Target, nuclear body protein SP140-like protein: MLPKEQLKCEFLLLKIYCCSISSYFALKPHYSTELSRALKKPIWLNKIRKKLIRKLYSQVMWFVRDMRLIFQNHKEIYKDTKFINLGSQLETTFETNFRKIFAIQTISRNSC

Starting minibinder, 64 residues: DPELERLLRQYQGGEISAKEFIDALHDFIDDPSKTPAQKDQAMRLLNRYGPRYAAEIQERIQNQ

Predicted structure:
Amino acid sequence: MLPKEQLKCEFLLLKIYCCSISSYFALKPHYSTELSRALKKPIWLNKIRKKLIRKLYSQVMWFVRDMRLIFQNHKEIYKDTKFINLGSQLETTFETNFRKIFAIQTISRNSC
Amino acid sequence: DPELERLLRQYQGGEISAKEFIDALHDFIDDPSKTPAQKDQAMRLLNRYGPRYAAEIQERIQNQ
């Protein structure tokens, strides 16, 4: 991962931590045995942060995949509950900021 | 929590940087010996003081 990409990933993750609802996703989850077996990869913000600062993500999309997995796991566990709304809010914040921070701008002005 | 209060005082007194404070909060949260209540307090500090550090990083990104 390029240094600029690394810094953008770090910024994006910090923006997520600045959201108060991120506390529900920061720590290793303690699911019931039945719910734990439904999830292939438990993942949480602090684990992603450790991988990121240790430069264990070789591509931006591996970081993004782990972030999206947090939201996917949350939806699977809390389907049909009010708690799913917190995950959706944080997911929207993440995707919006990801697009803004990593936007590839096509030059649209006519130089002619 | 006395450790979190000390970290906050050091940050507010200029003894540690915003980066050092935020990094210490993350380490506190990752410590398995901390209770859920302690970690929640640290998360609230991260929410409150994280934006200043985020602004520093944003400037670095804009200057690239």

The site follows a target helix bearing Leu7, Phe11, Leu14, Tyr17 and Cys18, continues past Ser20 to Leu27, and includes the basic pair Arg49 and Lys50. The binder's third helix lies along the largely nonpolar stretch, while its second faces the basic pair, with binder Asp23 forming a salt bridge to target Arg49.

All structures, and all gains or losses in binding, are computed rather than measured. Each trial mutates the baseline, the best binder so far, and its mutations carry forward only if the variant becomes the new baseline.

## Trial 1: His26 and Ala54

The model suggests that p.His26Phe with p.Ala54Val leaves affinity lower than before. Phe26 keeps histidine's packing against target Tyr17 and Arg49 and adds Leu14, but cannot hydrogen-bond to Arg49. Val54 reaches beyond target Leu14 to Phe11 and Lys15, while binder Asn47 loses its bond to the target's Cys19 backbone. The lost hydrogen bonds may outweigh the added packing.

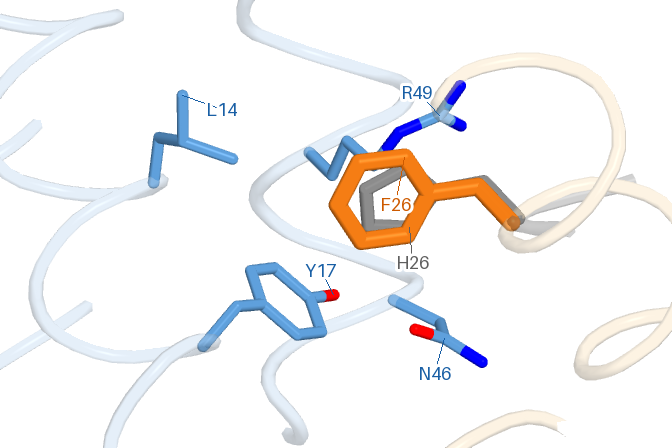
The p.His26Phe site, with the old side chain gray, the new one orange, and target Leu14, Tyr17, Asn46 and Arg49 blue. These views use one predicted model apiece and draw its polar contacts as dashes; the text counts only contacts that most of the models share.

## Trial 2: His26 and Asp30

In this binder, p.His26Trp with p.Asp30Met sharply reduces predicted binding. No reliable bound arrangement emerges, so the new contacts are unknown. Tryptophan may be too bulky beside target Tyr17 and Arg49, and methionine removes a negative charge next to target Lys50.

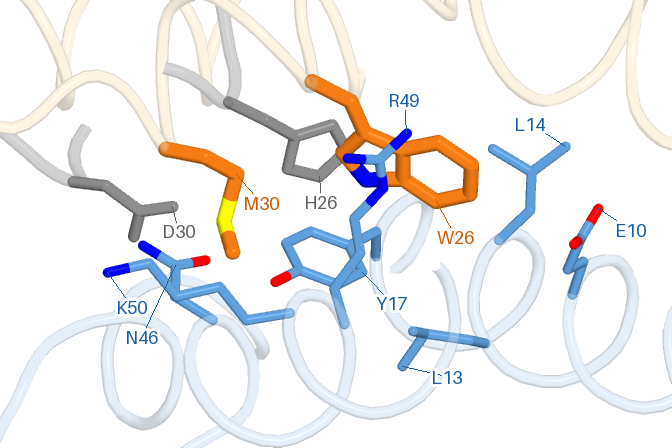
Mutations p.His26Trp and p.Asp30Met with target Tyr17, Arg49 and Lys50.

## Trial 3: Ile22 and Asn47

Computed affinity following p.Ile22Glu and p.Asn47Asp turns out far lower, and the binder's placement becomes uncertain. Asn47 hydrogen-bonds to the target backbone at Tyr17 and Cys19, and aspartate lacks the amide donor it probably uses. Glutamate also puts a charge where Ile22 grazes nonpolar target Leu14.

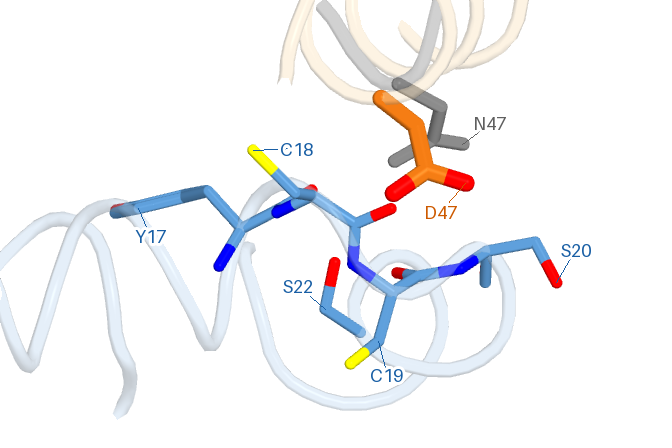
Mutation p.Asn47Asp, overlaid on the baseline pose, with target Tyr17, Cys19 and Ser20.

## Trial 4: His26 and Ile57

For the p.His26Glu and p.Ile57Val variant, modelled affinity declines steeply, with no dependable complex to inspect. Glutamate could complement target Arg49 in charge, but offers no ring to lay against target Tyr17. Valine shortens a side chain that rests on target Leu7 and Phe11, which may also matter.

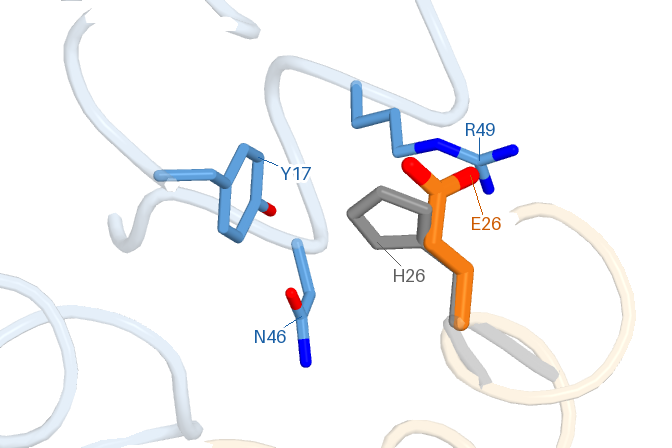
Mutation p.His26Glu, overlaid on the baseline pose, with target Tyr17 and Arg49.

## Trial 5: Ala54 and Gln58

There is reason to expect that p.Ala54Val with p.Gln58Asn makes binding much weaker. The original residues touch target Leu14 and Phe11 respectively, but the variant cannot be placed with confidence. Both replacements favor helices less, so they may unsettle the binder's third helix.

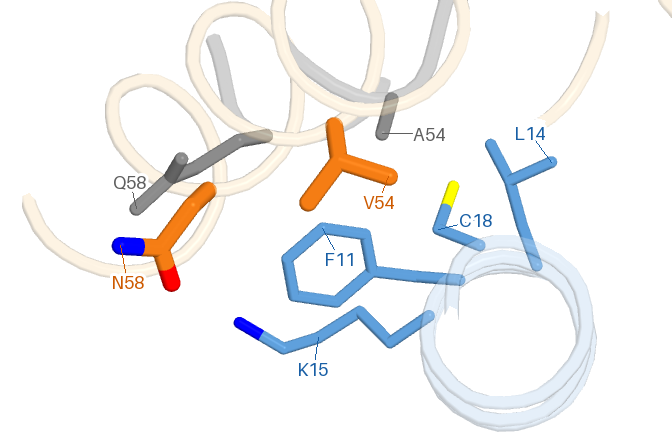
Mutations p.Ala54Val and p.Gln58Asn with target Phe11 and Leu14.

## Trial 6: Tyr53 and Gln58

The model suggests that p.Tyr53Gln with p.Gln58Leu lowers affinity. Gln53 still meets target Leu14 and Leu58 still meets target Phe11, so the contacts do not explain the decline. Glutamine may cover the target leucine less well than a ring does.

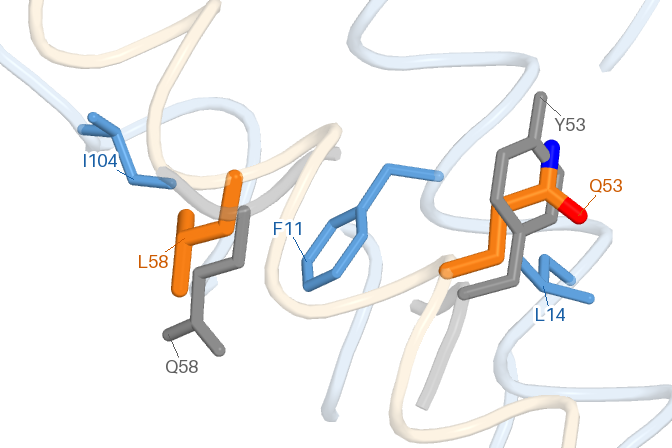
Mutations p.Gln58Leu and p.Tyr53Gln with target Phe11 and Leu14.

## Trial 7: His26 and Pro51

In this binder, p.His26Phe with p.Pro51Gln boosts predicted binding, and both enter the baseline. Phe26 lies against target Tyr17 and Arg49 without histidine's hydrogen bond, and Gln51 keeps proline's contact with target Cys18. Removing a proline may steady the third helix. Phe26 also appears in the unfavorable first trial, so its partner mutation seems to matter, though neither change is tested alone.

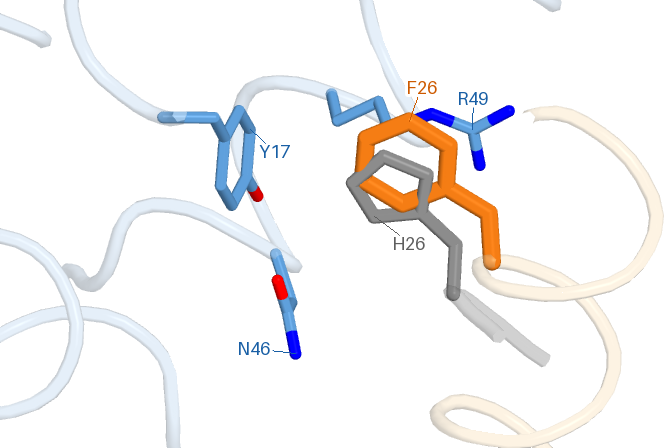
Mutation p.His26Phe with target Tyr17, Asn46 and Arg49.

## Trial 8: Phe26 and Tyr53

Computed affinity following p.Phe26Leu and p.Tyr53Leu turns out much lower. Leu26 retains target Tyr17 and Arg49, and Leu53 retains target Leu14. Binder Asp27 gains a salt bridge to target Arg49, but target Tyr17 loses its packing with binder Met43 and its backbone bond to binder Asn47. Without the rings, the binder may sit differently.

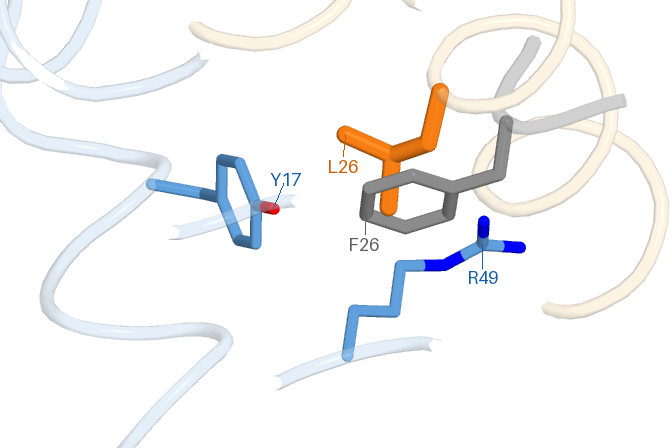
Mutation p.Phe26Leu with target Tyr17 and Arg49.

## Trial 9: Lys19 and Phe26

For the p.Lys19Ala and p.Phe26Leu variant, predicted affinity falls sharply. Binder position 19 has no lasting target contact before or after, and Leu26 keeps phenylalanine's partners. The Asp27 salt bridge appears again, while binder Arg60 leaves target Leu7. Leu26 is the common suspect in this trial and the previous one, perhaps because it lacks a flat face for target Tyr17.

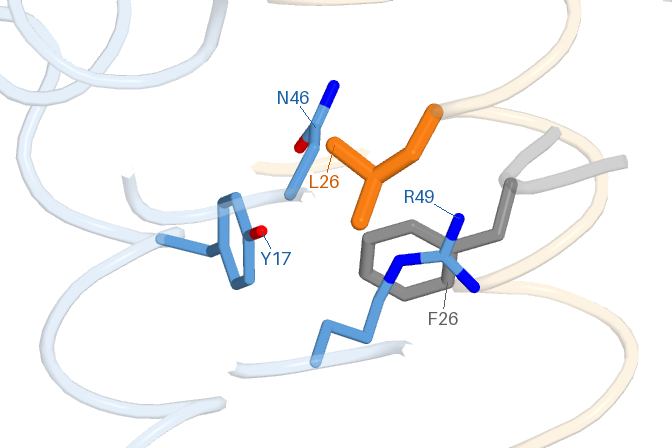
Mutation p.Phe26Leu with target Tyr17, Asn46 and Arg49.

## Trial 10: Leu46 and Asn47

There is reason to expect that p.Leu46Tyr with p.Asn47Ser makes binding far weaker. Tyr46 turns a glancing contact into packing against target Leu14 and Tyr17. Ser47, however, only brushes target Cys18, giving up the bond to the Tyr17 backbone and the contact with Ser20. Serine is probably too short to stand in for asparagine.

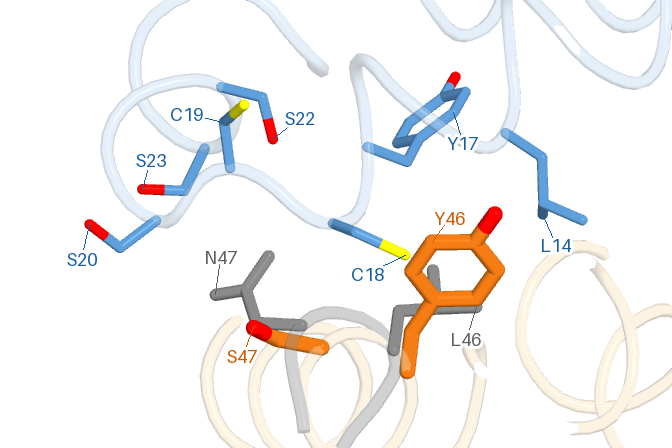
Mutations p.Asn47Ser and p.Leu46Tyr with target Leu14, Tyr17, Cys18 and Ser20.

## Trial 11: Gln51 and Tyr53

The model suggests that p.Gln51Asn with p.Tyr53Phe leaves affinity below the baseline's. Asn51 stays on target Cys18 and adds a hydrogen bond to Lys15, while Phe53 stays on target Leu14. These contacts do not account for the loss, though asparagine's weaker helix preference might.

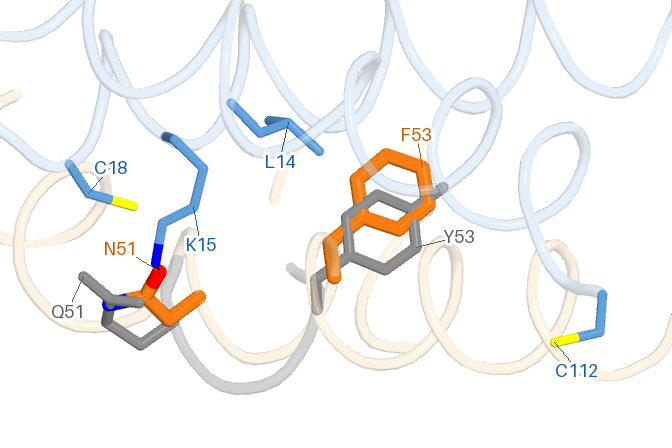
Mutations p.Gln51Asn and p.Tyr53Phe with target Leu14, Lys15 and Cys18.

## Trial 12: Phe26 and Met43

Here, p.Phe26Ile with p.Met43Gln greatly reduces modelled binding. Ile26 keeps phenylalanine's partners, but where Met43 spans target Tyr17, Ser23 and Ala26, the more polar Gln43 touches only Ser23. Binder Asn47 also loses its hold on target Tyr17 and Ser20, suggesting that the middle of the interface loosens.

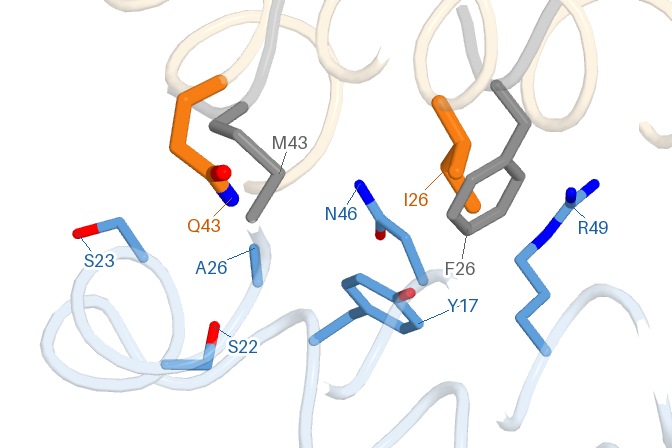
Mutations p.Met43Gln and p.Phe26Ile with target Tyr17, Ser23, Ala26 and Arg49.

## Trial 13: Phe26 and Asn47

Predicted affinity following p.Phe26Ile and p.Asn47Ile turns out far lower, and no convincing binding mode remains. Ile47 has no side-chain group to hydrogen-bond with the target's Tyr17 backbone, and Ile26 removes the ring beside that same tyrosine. Either loss could be responsible.

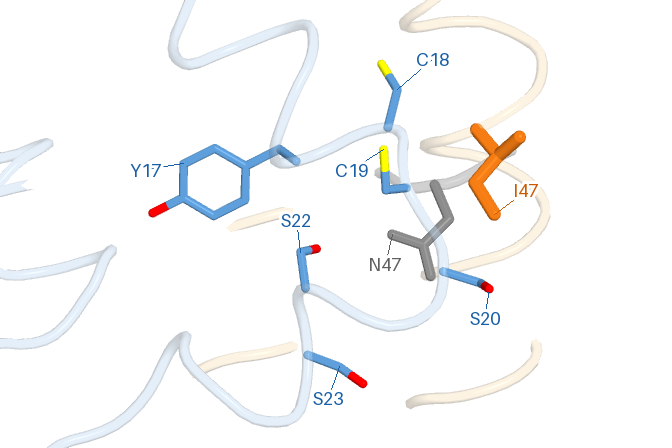
Mutation p.Asn47Ile with target Tyr17, Cys18 and Ser20.

## Trial 14: Ile57

For the p.Ile57Leu variant, computed affinity improves, and the mutation joins the baseline. The side chain keeps target Phe11 and trades Leu7 for Glu10. As the sole change, it earns the credit. Leucine is the same size as isoleucine but branches farther from the backbone, which may suit both the helix and the surface around target Phe11.

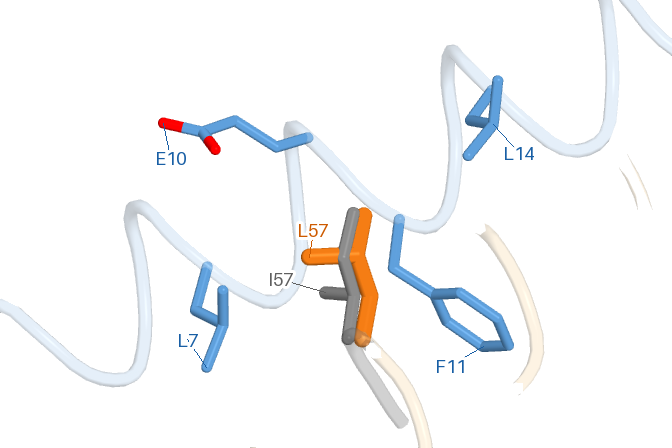
Mutation p.Ile57Leu with target Leu7, Glu10, Phe11 and Leu14.

## Trial 15: Phe26 and Ala54

There is reason to expect that p.Phe26Arg with p.Ala54Asp makes binding much weaker. The model finds no trustworthy fit. Arginine would bring a like charge toward target Arg49, and aspartate would put a charge where Ala54 nestles against target Phe11 and Leu14. Both are plausible penalties.

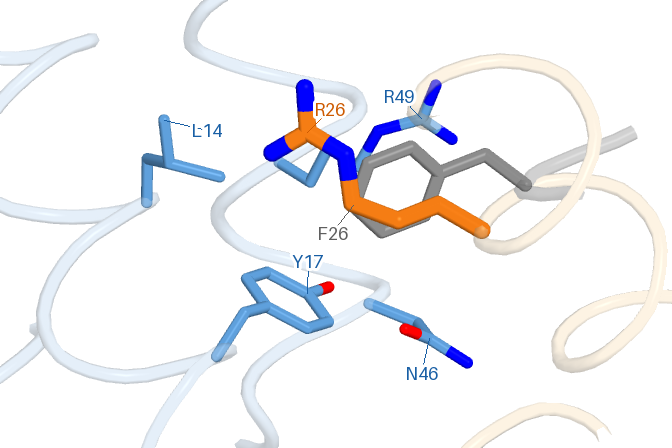
Mutation p.Phe26Arg with target Tyr17 and Arg49.

## Trial 16: Gly50 and Tyr53

The model suggests that p.Gly50Ala with p.Tyr53Arg leaves affinity higher than before, and both are kept. Gly50 only skims target Leu14 and Cys18, whereas Ala50 sits against target Tyr17 and may stiffen the helix. Arg53 preserves the contact with target Leu14, presumably through its aliphatic stem. Binder Asn47 and Gln51 gain hydrogen bonds to target Ser22 and Lys15 respectively, and binder Leu57 reaches target Leu14. The pair seems to seat the helix more closely.

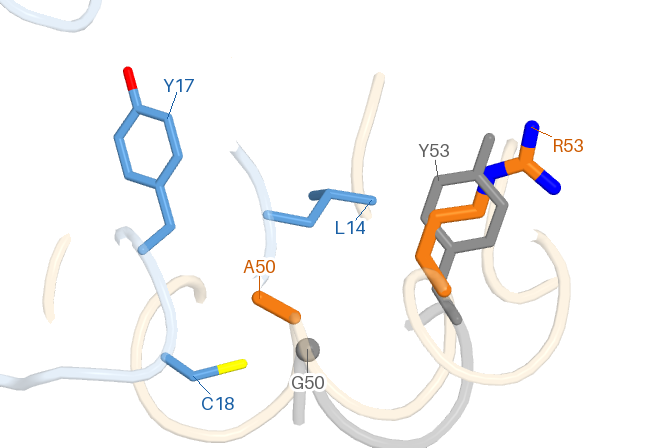
Mutations p.Gly50Ala and p.Tyr53Arg with target Leu14, Tyr17 and Cys18.

## Trial 17: Ile22 and Gln51

In this binder, p.Ile22Phe with p.Gln51Asp reduces predicted binding. Phe22 engages target Leu14 more fully than isoleucine does, but Asp51 loses the hydrogen bond to target Lys15 and scarcely reaches Cys18. Binder Asp30 also parts from target Lys50. These losses may outweigh the new packing, even though aspartate's charge would seem to suit a nearby lysine.

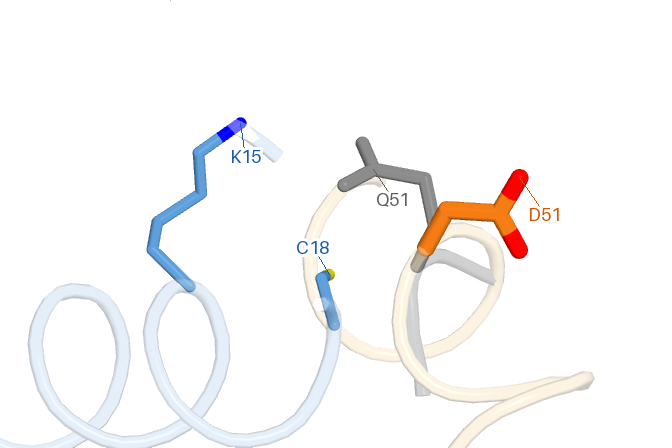
Mutation p.Gln51Asp with target Lys15 and Cys18.

## Trial 18: Phe26 and Asn47

Modelled affinity following p.Phe26Val and p.Asn47Leu turns out far lower. Val26 keeps target Arg49 but exchanges Tyr17 for Asn46. Leu47 lies against target Cys18, Cys19 and Ser20, forfeiting the hydrogen bonds to Tyr17, Ser22 and Ser23. Binder Met43 and Ala50 also lose target Tyr17, so the new packing appears to be poor compensation.

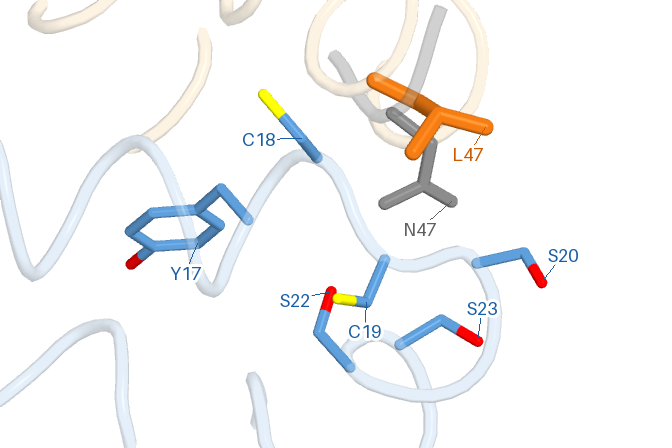
Mutation p.Asn47Leu with target Tyr17, Ser20, Ser22 and Ser23.

## The best design and what the target favors

The best design comes from trial 16 and carries p.His26Phe, p.Gly50Ala, p.Pro51Gln, p.Tyr53Arg and p.Ile57Leu. It is predicted to bind far better than the starting binder, through a confidently modelled interface.

Final sequence: DPELERLLRQYQGGEISAKEFIDALFDFIDDPSKTPAQKDQAMRLLNRYAQRRAAELQERIQNQ

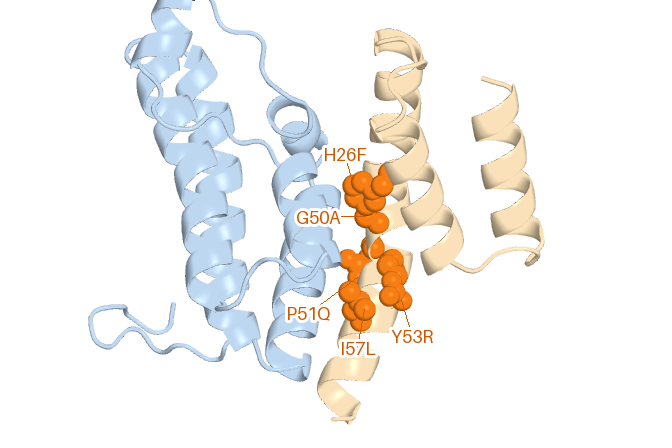
The final complex, with the target pale blue, the binder pale orange, and side chains that differ from the start as orange spheres.

The predictions favor a binder that surrounds target Tyr17, with a phenyl ring at binder position 26, a flexible nonpolar methionine at 43, alanine at 50, and asparagine at 47 to bond with the target backbone and nearby serines. Every variant replacing Phe26 or Asn47 fares far worse, although each carries a second mutation.

Along target Phe11 and Leu14, they favor helix-friendly binder residues: a small alanine at 54, leucine at 57, and a long side chain such as arginine at 53. Binder Gln51 supplies a neutral amide for target Lys15. On the flanks, binder Asp23 and Asp30 face target Arg49 and Lys50, while binder Ile61 covers target Leu7, Lys8 and Phe11.

The same predictions argue against acidic residues facing the nonpolar stretch, against aliphatic, charged or oversized side chains at binder position 26, and against extra packing bought at the expense of Asn47's hydrogen bonds.